Designing a nanobody against a Rhodobacterales quinone reductase

Our target is a quinone reductase from Rhodobacterales: MAKMTLAALSGSLRAGSMSTQMRDTLPELAPDGMQVDCVDIHDVPLFNEDLRVEGVSPPAVARICNALAQADGIVICSPEHNRSVPGVLKMVTDWASTEKGAPLKGKPMVVLTQSSGARGGNLAHYAWRQILSVIGADVVVGPDVSIGLMQDKLQDGRVVDDRARDQIARQLDLLAARIELRRR

Our starting nanobody, numbered sequentially along its chain, is: EVQLVESGGGLVQAGGSLRLSCAASGRTDNTAIMGWFRQAPGKERTFVARIGAVTGRTYYADSVKGRFTISRDNAKNTVYLQMNSLKPEDTAIYYCAAEVLGPSGYVVDYWGQGTQVTVSS

Computed backbone of the complex, before any changes:
Amino acid sequence: MAKMTLAALSGSLRAGSMSTQMRDTLPELAPDGMQVDCVDIHDVPLFNEDLRVEGVSPPAVARICNALAQADGIVICSPEHNRSVPGVLKMVTDWASTEKGAPLKGKPMVVLTQSSGARGGNLAHYAWRQILSVIGADVVVGPDVSIGLMQDKLQDGRVVDDRARDQIARQLDLLAARIELRRR
Amino acid sequence: EVQLVESGGGLVQAGGSLRLSCAASGRTDNTAIMGWFRQAPGKERTFVARIGAVTGRTYYADSVKGRFTISRDNAKNTVYLQMNSLKPEDTAIYYCAAEVLGPSGYVVDYWGQGTQVTVSS
Repeated sequence: MAKMTLAALSGSLRAGSMSTQMRDTLPELAPDGMQVDCVDIHDVPLFNEDLRVEGVSPPAVARICNALAQADGIVICSPEHNRSVPGVLKMVTDWASTEKGAPLKGKPMVVLTQSSGARGGNLAHYAWRQILSVIGADVVVGPDVSIGLMQDKLQDGRVVDDRARDQIARQLDLLAARIELRRR
Repeated sequence: EVQLVESGGGLVQAGGSLRLSCAASGRTDNTAIMGWFRQAPGKERTFVARIGAVTGRTYYADSVKGRFTISRDNAKNTVYLQMNSLKPEDTAIYYCAAEVLGPSGYVVDYWGQGTQVTVSS
């Protein structure tokens, strides 16, 4: 497999969140040649263009957007907050969409959602597809990963449920295929 | 545009082995995820095995782990299913499937016509 680097984002700032545990599982599911960079977003400010002074973005924005720009592909690990995307990840995508260099435009991406309920954050999942479409990201469409009853699938900070791991691993396979296709 | 043709099915005694082949023609590249599904009489089509395109990662249904092996020969554009230690409950029509990633990231599923595997007790 050709070498590739993924940037992985968690949509929750809460320590030990289920979305963060899902993100943190990605490196062990990655095949040889795929490096997963788990990008910390806890310090991203609320989106406010006044904070960009003479074209210089806040340090957190610059760090996050550089990681996104350098990645061959991006994985979003998102909870569902009030039937929608979490605010912190929305701030990241708002900043990235206005950043010089457009780090999300044309970028291969997959969206993984989860919830404690049976639906697995499926409404957040579709909201992400709408948001990323206007940004022009290259989101792999279907099959969707929206993992329900997530609390029963975790142990020691990691996804341990075999079916959930298989679903996530297959998304990494699809993302790798998309990255390779775009390199041609 | 993508055509899948299965072969290698037949009648075999319990405990025996068979090797299924799936030849892909048309527009296939090494980014297609290939797999096998099966349908027993009167039942729904169920997953058997899958092999990732770029990663080469293999996936198996619990009922076949340790007995079946999926493999790929990219030069021949062919996927194989080696079935060992066959049981009567493995009797089914076996379908080859391809998940082909389109230019815009859209996944399209293609199916073969199926090949019959019958395991006698």

Every structure and binding effect you will hear about is predicted by computation, and none has been measured.

Variant 1. We begin with Asn30Ile in the binder's CDR1, where the asparagine makes a hydrogen bond to Arg184, the target's last residue. This variant is predicted to bind more tightly than the starting design. The isoleucine gives up that bond and rests against Leu181 on the target's C-terminal helix. Elsewhere, binder Ile33, Arg57 and Val107 pick up contacts along the same helix, while binder Thr31 leaves target Glu180. Covering a leucine with a nonpolar side chain is probably worth more than an exposed hydrogen bond to a chain end. This becomes the working design.

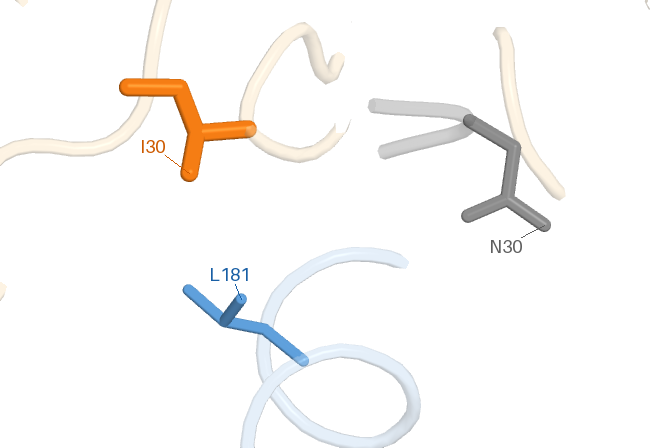
Asn30Ile beside target Leu181, with the old binder laid onto the new pose; in the close-ups, the old side chain is gray, the new one orange and the target blue. These views use one predicted model apiece and draw its polar contacts as dashes; some don't hold up in repeat predictions, and the text doesn't count them.

Variant 2. We try Arg50Tyr and Val54Thr together in CDR2. Arg50 forms a salt bridge with target Asp166 but also sits near the like charge of target Arg170, and Val54 nestles among target Met1, Ala176, Ala177 and Glu180. Binding holds steady, according to the model. The tyrosine lies against Arg170 and hydrogen-bonds to it, and the threonine, nearly a valine in shape, keeps the same neighbors. Position 50 may simply trade one useful interaction for another, though we cannot separate the two mutations. We keep neither.

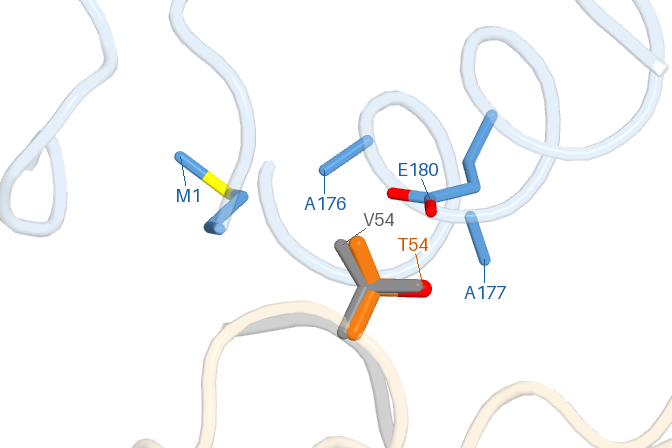
Val54Thr with target Met1, Ala176, Ala177 and Glu180.

Variant 3. Next is Asp29Leu in CDR1, where the aspartate forms a salt bridge with target Arg184. The mutation is predicted to destabilize the complex severely. No reliable binding pose emerges, so I have no new contacts to describe. Leucine is about the size of aspartate but has neither its charge nor its hydrogen-bonding groups, which may matter both to the arginine and to the shape of the binder's loop. Asp29 stays.

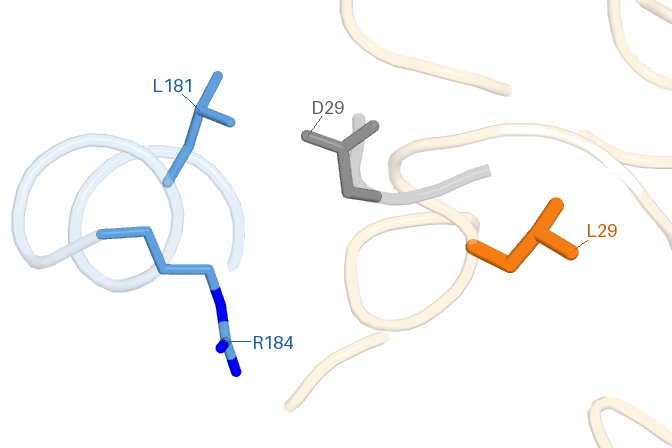
Asp29Leu with target Leu181 and Arg184.

Variant 4. We move to CDR3 for Gly105Met. The glycine makes a backbone-to-backbone hydrogen bond with Val141, in a loop of the target. Following this mutation, we expect the target to be bound far worse than by the working design. The model cannot settle on how the two proteins meet. Glycine lets backbones approach closely and adopts angles that other residues find costly, so a methionine probably crowds the pairing or bends the loop away. We keep the glycine.

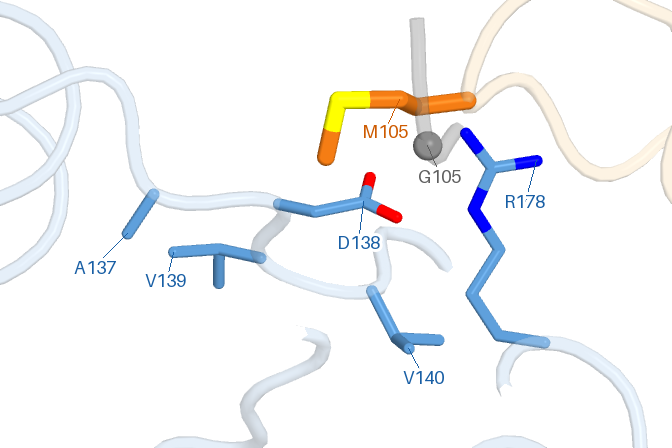
Gly105Met with target Ala137, Asp138, Val139, Val140 and Arg178.

Variant 5. Now we combine Val54Lys in CDR2 with Val107Ala in CDR3. Val54 sits among target Met1, Ala176, Ala177 and Glu180, while Val107 pairs its backbone with target Val141 and touches Gly142 and Leu174. My read of the prediction is a large loss in affinity, and the pose is too uncertain to interpret. A long, charged lysine may fit badly where a compact valine sits, and alanine would leave Leu174 less covered. Either or both could be responsible, and both valines remain.

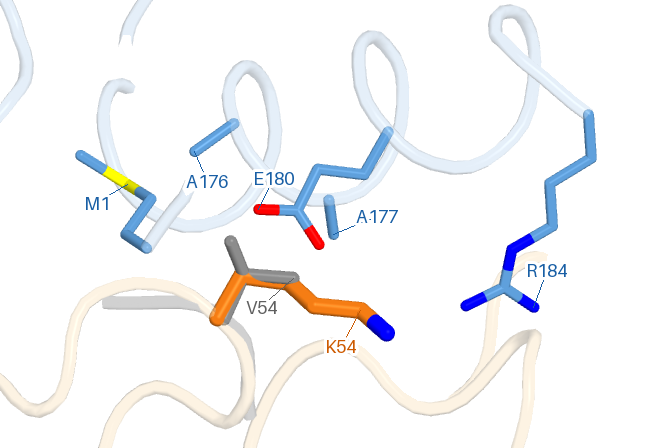
Val54Lys with target Met1, Ala176, Ala177, Glu180 and Arg184.

Variant 6. Arg50Glu reverses the charge of the CDR2 residue that pairs with target Asp166 and lies near target Arg170. This variant is predicted to bind less tightly than the working design. The glutamate does form a salt bridge with Arg170, but the one to Asp166 is gone, and binder Val107 loses its hydrogen bond to target Val141 and its contact with Leu174. With both charges on this patch, a reversal probably just moves the repulsion, which a neutral tyrosine would avoid. The loosening of CDR3 may add to the cost. We stay with Arg50.

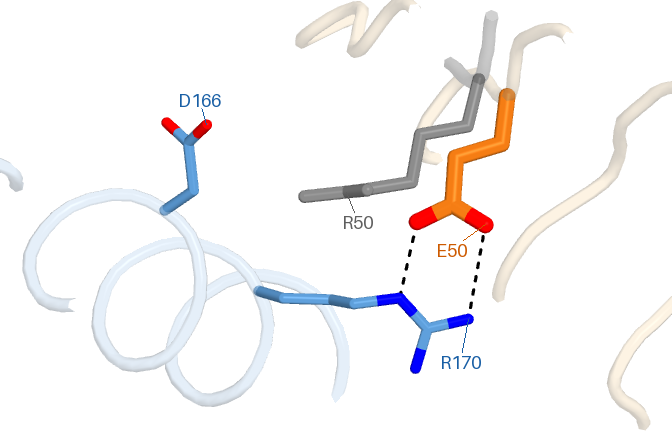
Arg50Glu with target Asp166 and Arg170.

Variant 7. We try Tyr106Arg in CDR3, where the tyrosine only grazes target Val141. Predicted binding rises sharply. Yet the arginine, too, just brushes Val141. Binder Tyr59 gains contact with target Arg170 and a hydrogen bond to the backbone of Ala169, while binder Gly102 loses its backbone bond to target Arg178. These contacts do not explain so large a gain, although an effect on loop shape or overall charge is conceivable. Arg106 joins the working design.

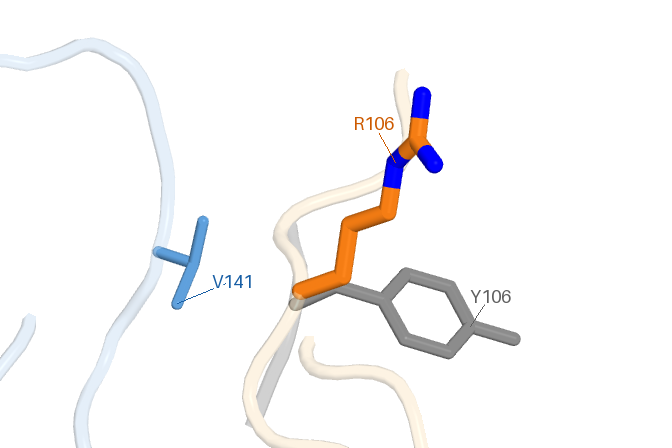
Tyr106Arg with target Val141.

Variant 8. Here we pair Thr31Ile in CDR1 with Gly102Leu in CDR3. Thr31 has no lasting contact with the target, and Gly102 is only marginally in touch with target Arg178. Together, the mutations stabilize the modelled complex. Ile31 also stays clear of the target, but the backbones of Leu102 and neighboring Pro103 now hydrogen-bond to Arg178. Binder Arg50 regains its salt bridge with target Asp166, while binder Tyr59 loses its contact with Ala169 and its bonds to the helix backbone. Replacing a flexible glycine may hold CDR3 in position for Arg178, but neither mutation can take the credit alone. We carry both forward.

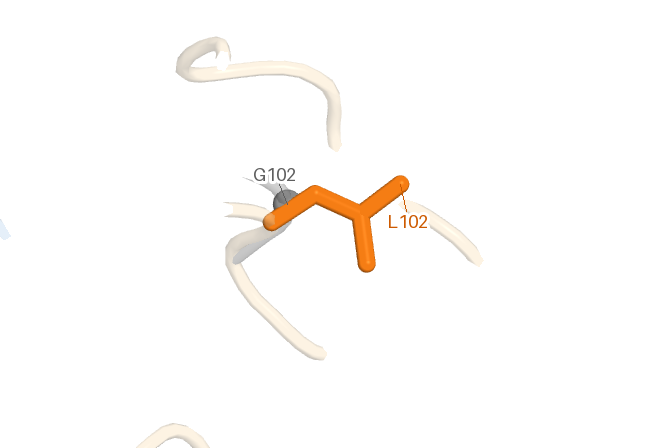
Gly102Leu, with no target residue close enough to be drawn.

Variant 9. We return to Asp29Leu, now in a design where the aspartate reaches target Arg184 through a backbone hydrogen bond. Following the mutation, the target is predicted to be bound far worse. The leucine finds no lasting partner on the target. In principle its backbone could make the same bond, so I infer that aspartate helps to position this part of CDR1, through the loop's shape or a general attraction to the arginine. That would also fit variant 3. We keep Asp29.

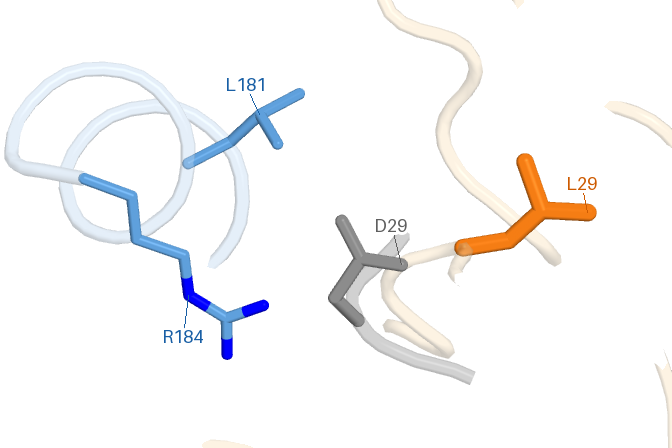
Asp29Leu with target Leu181 and Arg184.

Variant 10. Next come Ala53Ile in CDR2 and Leu101Ile in CDR3. Ala53 makes no persistent contact with the target, whereas Leu101 lies against target Val140, Ala177 and Arg178. My read is a probable gain in computed affinity. Ile53 remains out of contact. Ile101 keeps Val140 and Arg178 and exchanges Ala177 for Leu174, and binder Val107 now also leans on target Val141. Isoleucine's branching may suit the nonpolar surface between the target's loop and helix, though an indirect contribution from position 53 is equally open. Both mutations enter the working design.

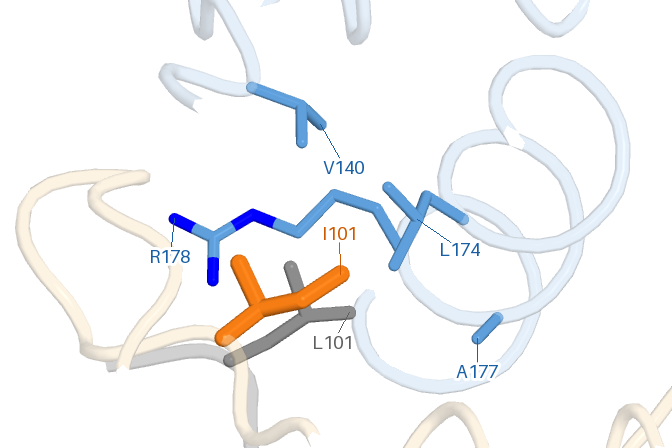
Leu101Ile with target Val140, Leu174, Ala177 and Arg178.

Variant 11. Ile30Val shortens the CDR1 side chain that rests on target Leu181. This variant is predicted to bind about as tightly as the working design. Valine still reaches Leu181, although binder Ile101 loses touch with target Val140. The position seems to need a nonpolar contact without being particular about one extra carbon. We retain Ile30.

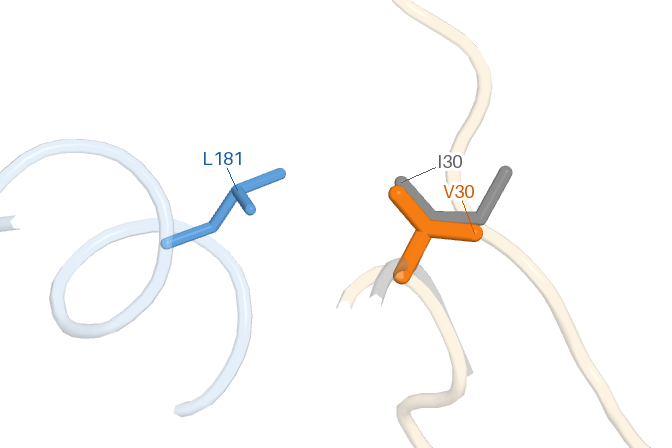
Ile30Val with target Leu181.

Variant 12. We try Leu102Ile in CDR3, where the leucine's backbone hydrogen-bonds to target Arg178. Binding is essentially level in the model. Isoleucine preserves that bond, while binder Val107 stops leaning on target Val141. Since position 102 meets the target through its backbone, the branching of its side chain probably matters little. Leu102 stays.

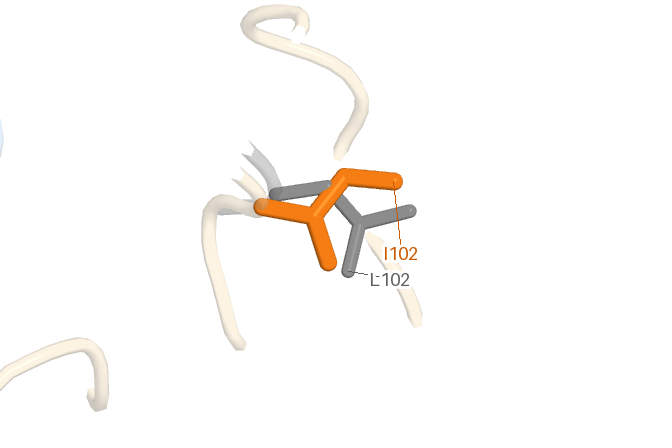
Leu102Ile, with no target residue near enough to be drawn.

Variant 13. Gly105Asp changes the CDR3 glycine whose backbone pairs with target Val141. The predicted outcome is a strongly destabilized complex. The aspartate no longer holds on to the target, and binder Leu102 loses its bond to Arg178. Binder Ile101 slides from target Val140 and Leu174 toward Ala177 and Leu181, and binder Asp29 also comes to touch Leu181. Methionine and aspartate are chemically very different, so their shared result suggests that this spot needs glycine's small size or backbone freedom. We keep Gly105.

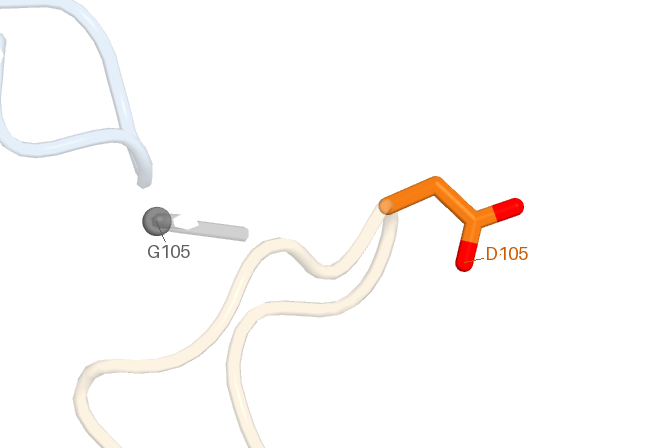
Gly105Asp, with the old binder laid onto the new pose and no target residue close enough to be drawn.

Variant 14. Leu102Val puts a smaller side chain on the CDR3 residue whose backbone bonds to target Arg178. Following this mutation, the target is expected to be bound about as well as before. The hydrogen bond survives, and the other contacts are unchanged. Leucine, isoleucine and valine thus look interchangeable here, probably because the backbone does the work. The working design keeps its leucine.

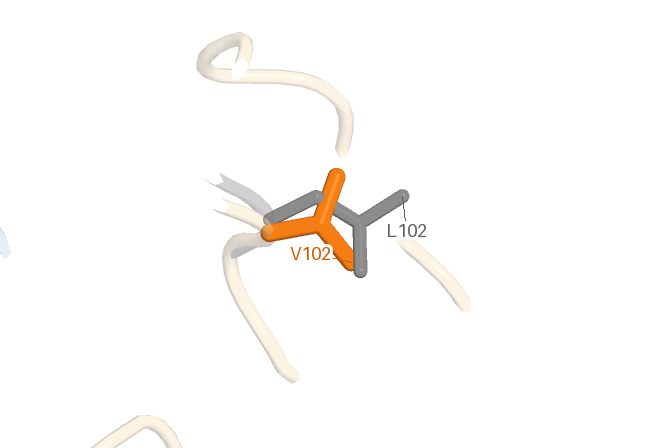
Leu102Val, with no target residue within drawing distance.

Variant 15. We combine Val54Met and Thr55Glu in CDR2. Val54 touches target Met1, Ala176, Ala177 and Glu180, and Thr55 touches target Met1, Pro31 and Asp173, hydrogen-bonding to that aspartate. My read of the calculation is a steep loss in affinity, with no trustworthy pose to inspect. Glutamate would put a negative charge beside Asp173, and methionine, like lysine earlier, may be too long for position 54. We cannot divide the blame, and we adopt neither.

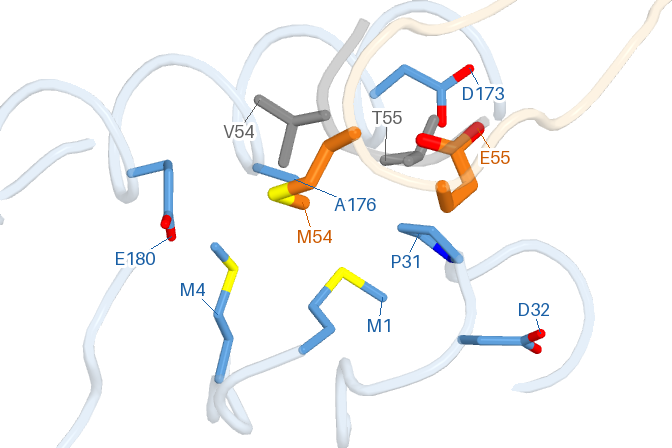
Val54Met and Thr55Glu with target Met1, Met4, Pro31, Asp32, Asp173, Ala176 and Glu180.

The best design overall is variant 10, which carries Asn30Ile, Thr31Ile, Ala53Ile, Leu101Ile, Gly102Leu and Tyr106Arg. It has a confidently modelled interface and is predicted to bind far better than the starting nanobody.

Its sequence is: EVQLVESGGGLVQAGGSLRLSCAASGRTDIIAIMGWFRQAPGKERTFVARIGIVTGRTYYADSVKGRFTISRDNAKNTVYLQMNSLKPEDTAIYYCAAEVILPSGRVVDYWGQGTQVTVSS

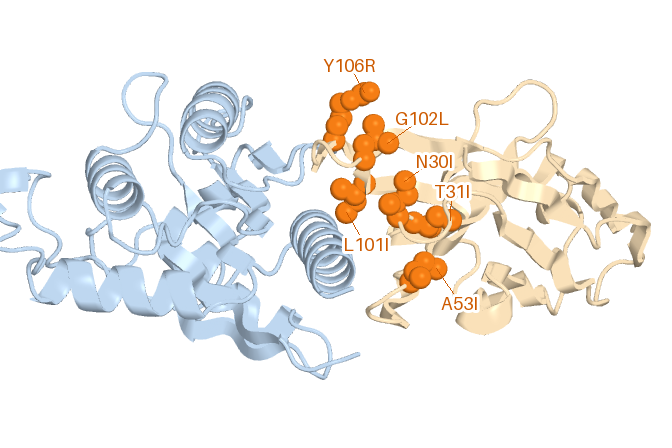
The whole final complex, with the target in pale blue, the binder in pale orange and the side chains that differ from the start as orange spheres.

So what does this target want? The predictions favor a binder that lies along its C-terminal helix and pairs backbones with the loop at Val141. In CDR3, they favor glycine at 105 for that pairing, with nonpolar Ile101 and Val107 covering target Val140, Val141 and Leu174. Leucine, isoleucine or valine serves at binder position 102, whose backbone joins that of Pro103 in bonding to target Arg178. Arginine is strongly preferred to tyrosine at 106, for reasons the contacts leave open.

In CDR1, the predictions favor aspartate at 29 beside target Arg184, and isoleucine or valine at 30 against target Leu181. In CDR2, they favor a compact side chain at 54, with Thr55 and Arg57 engaging target Asp173. Binder Arg50 and Glu99 complement target Asp166 and Arg170, respectively. Isoleucines at 31 and 53 come along with predicted gains, but neither touches the target steadily or is tested alone.

The predictions argue against replacing the binder's Gly105, putting leucine at 29 or reversing the charge at 50. With less certainty, because these changes come only in pairs, they also discourage long side chains at 54, an acid at 55 and trimming Val107 to alanine.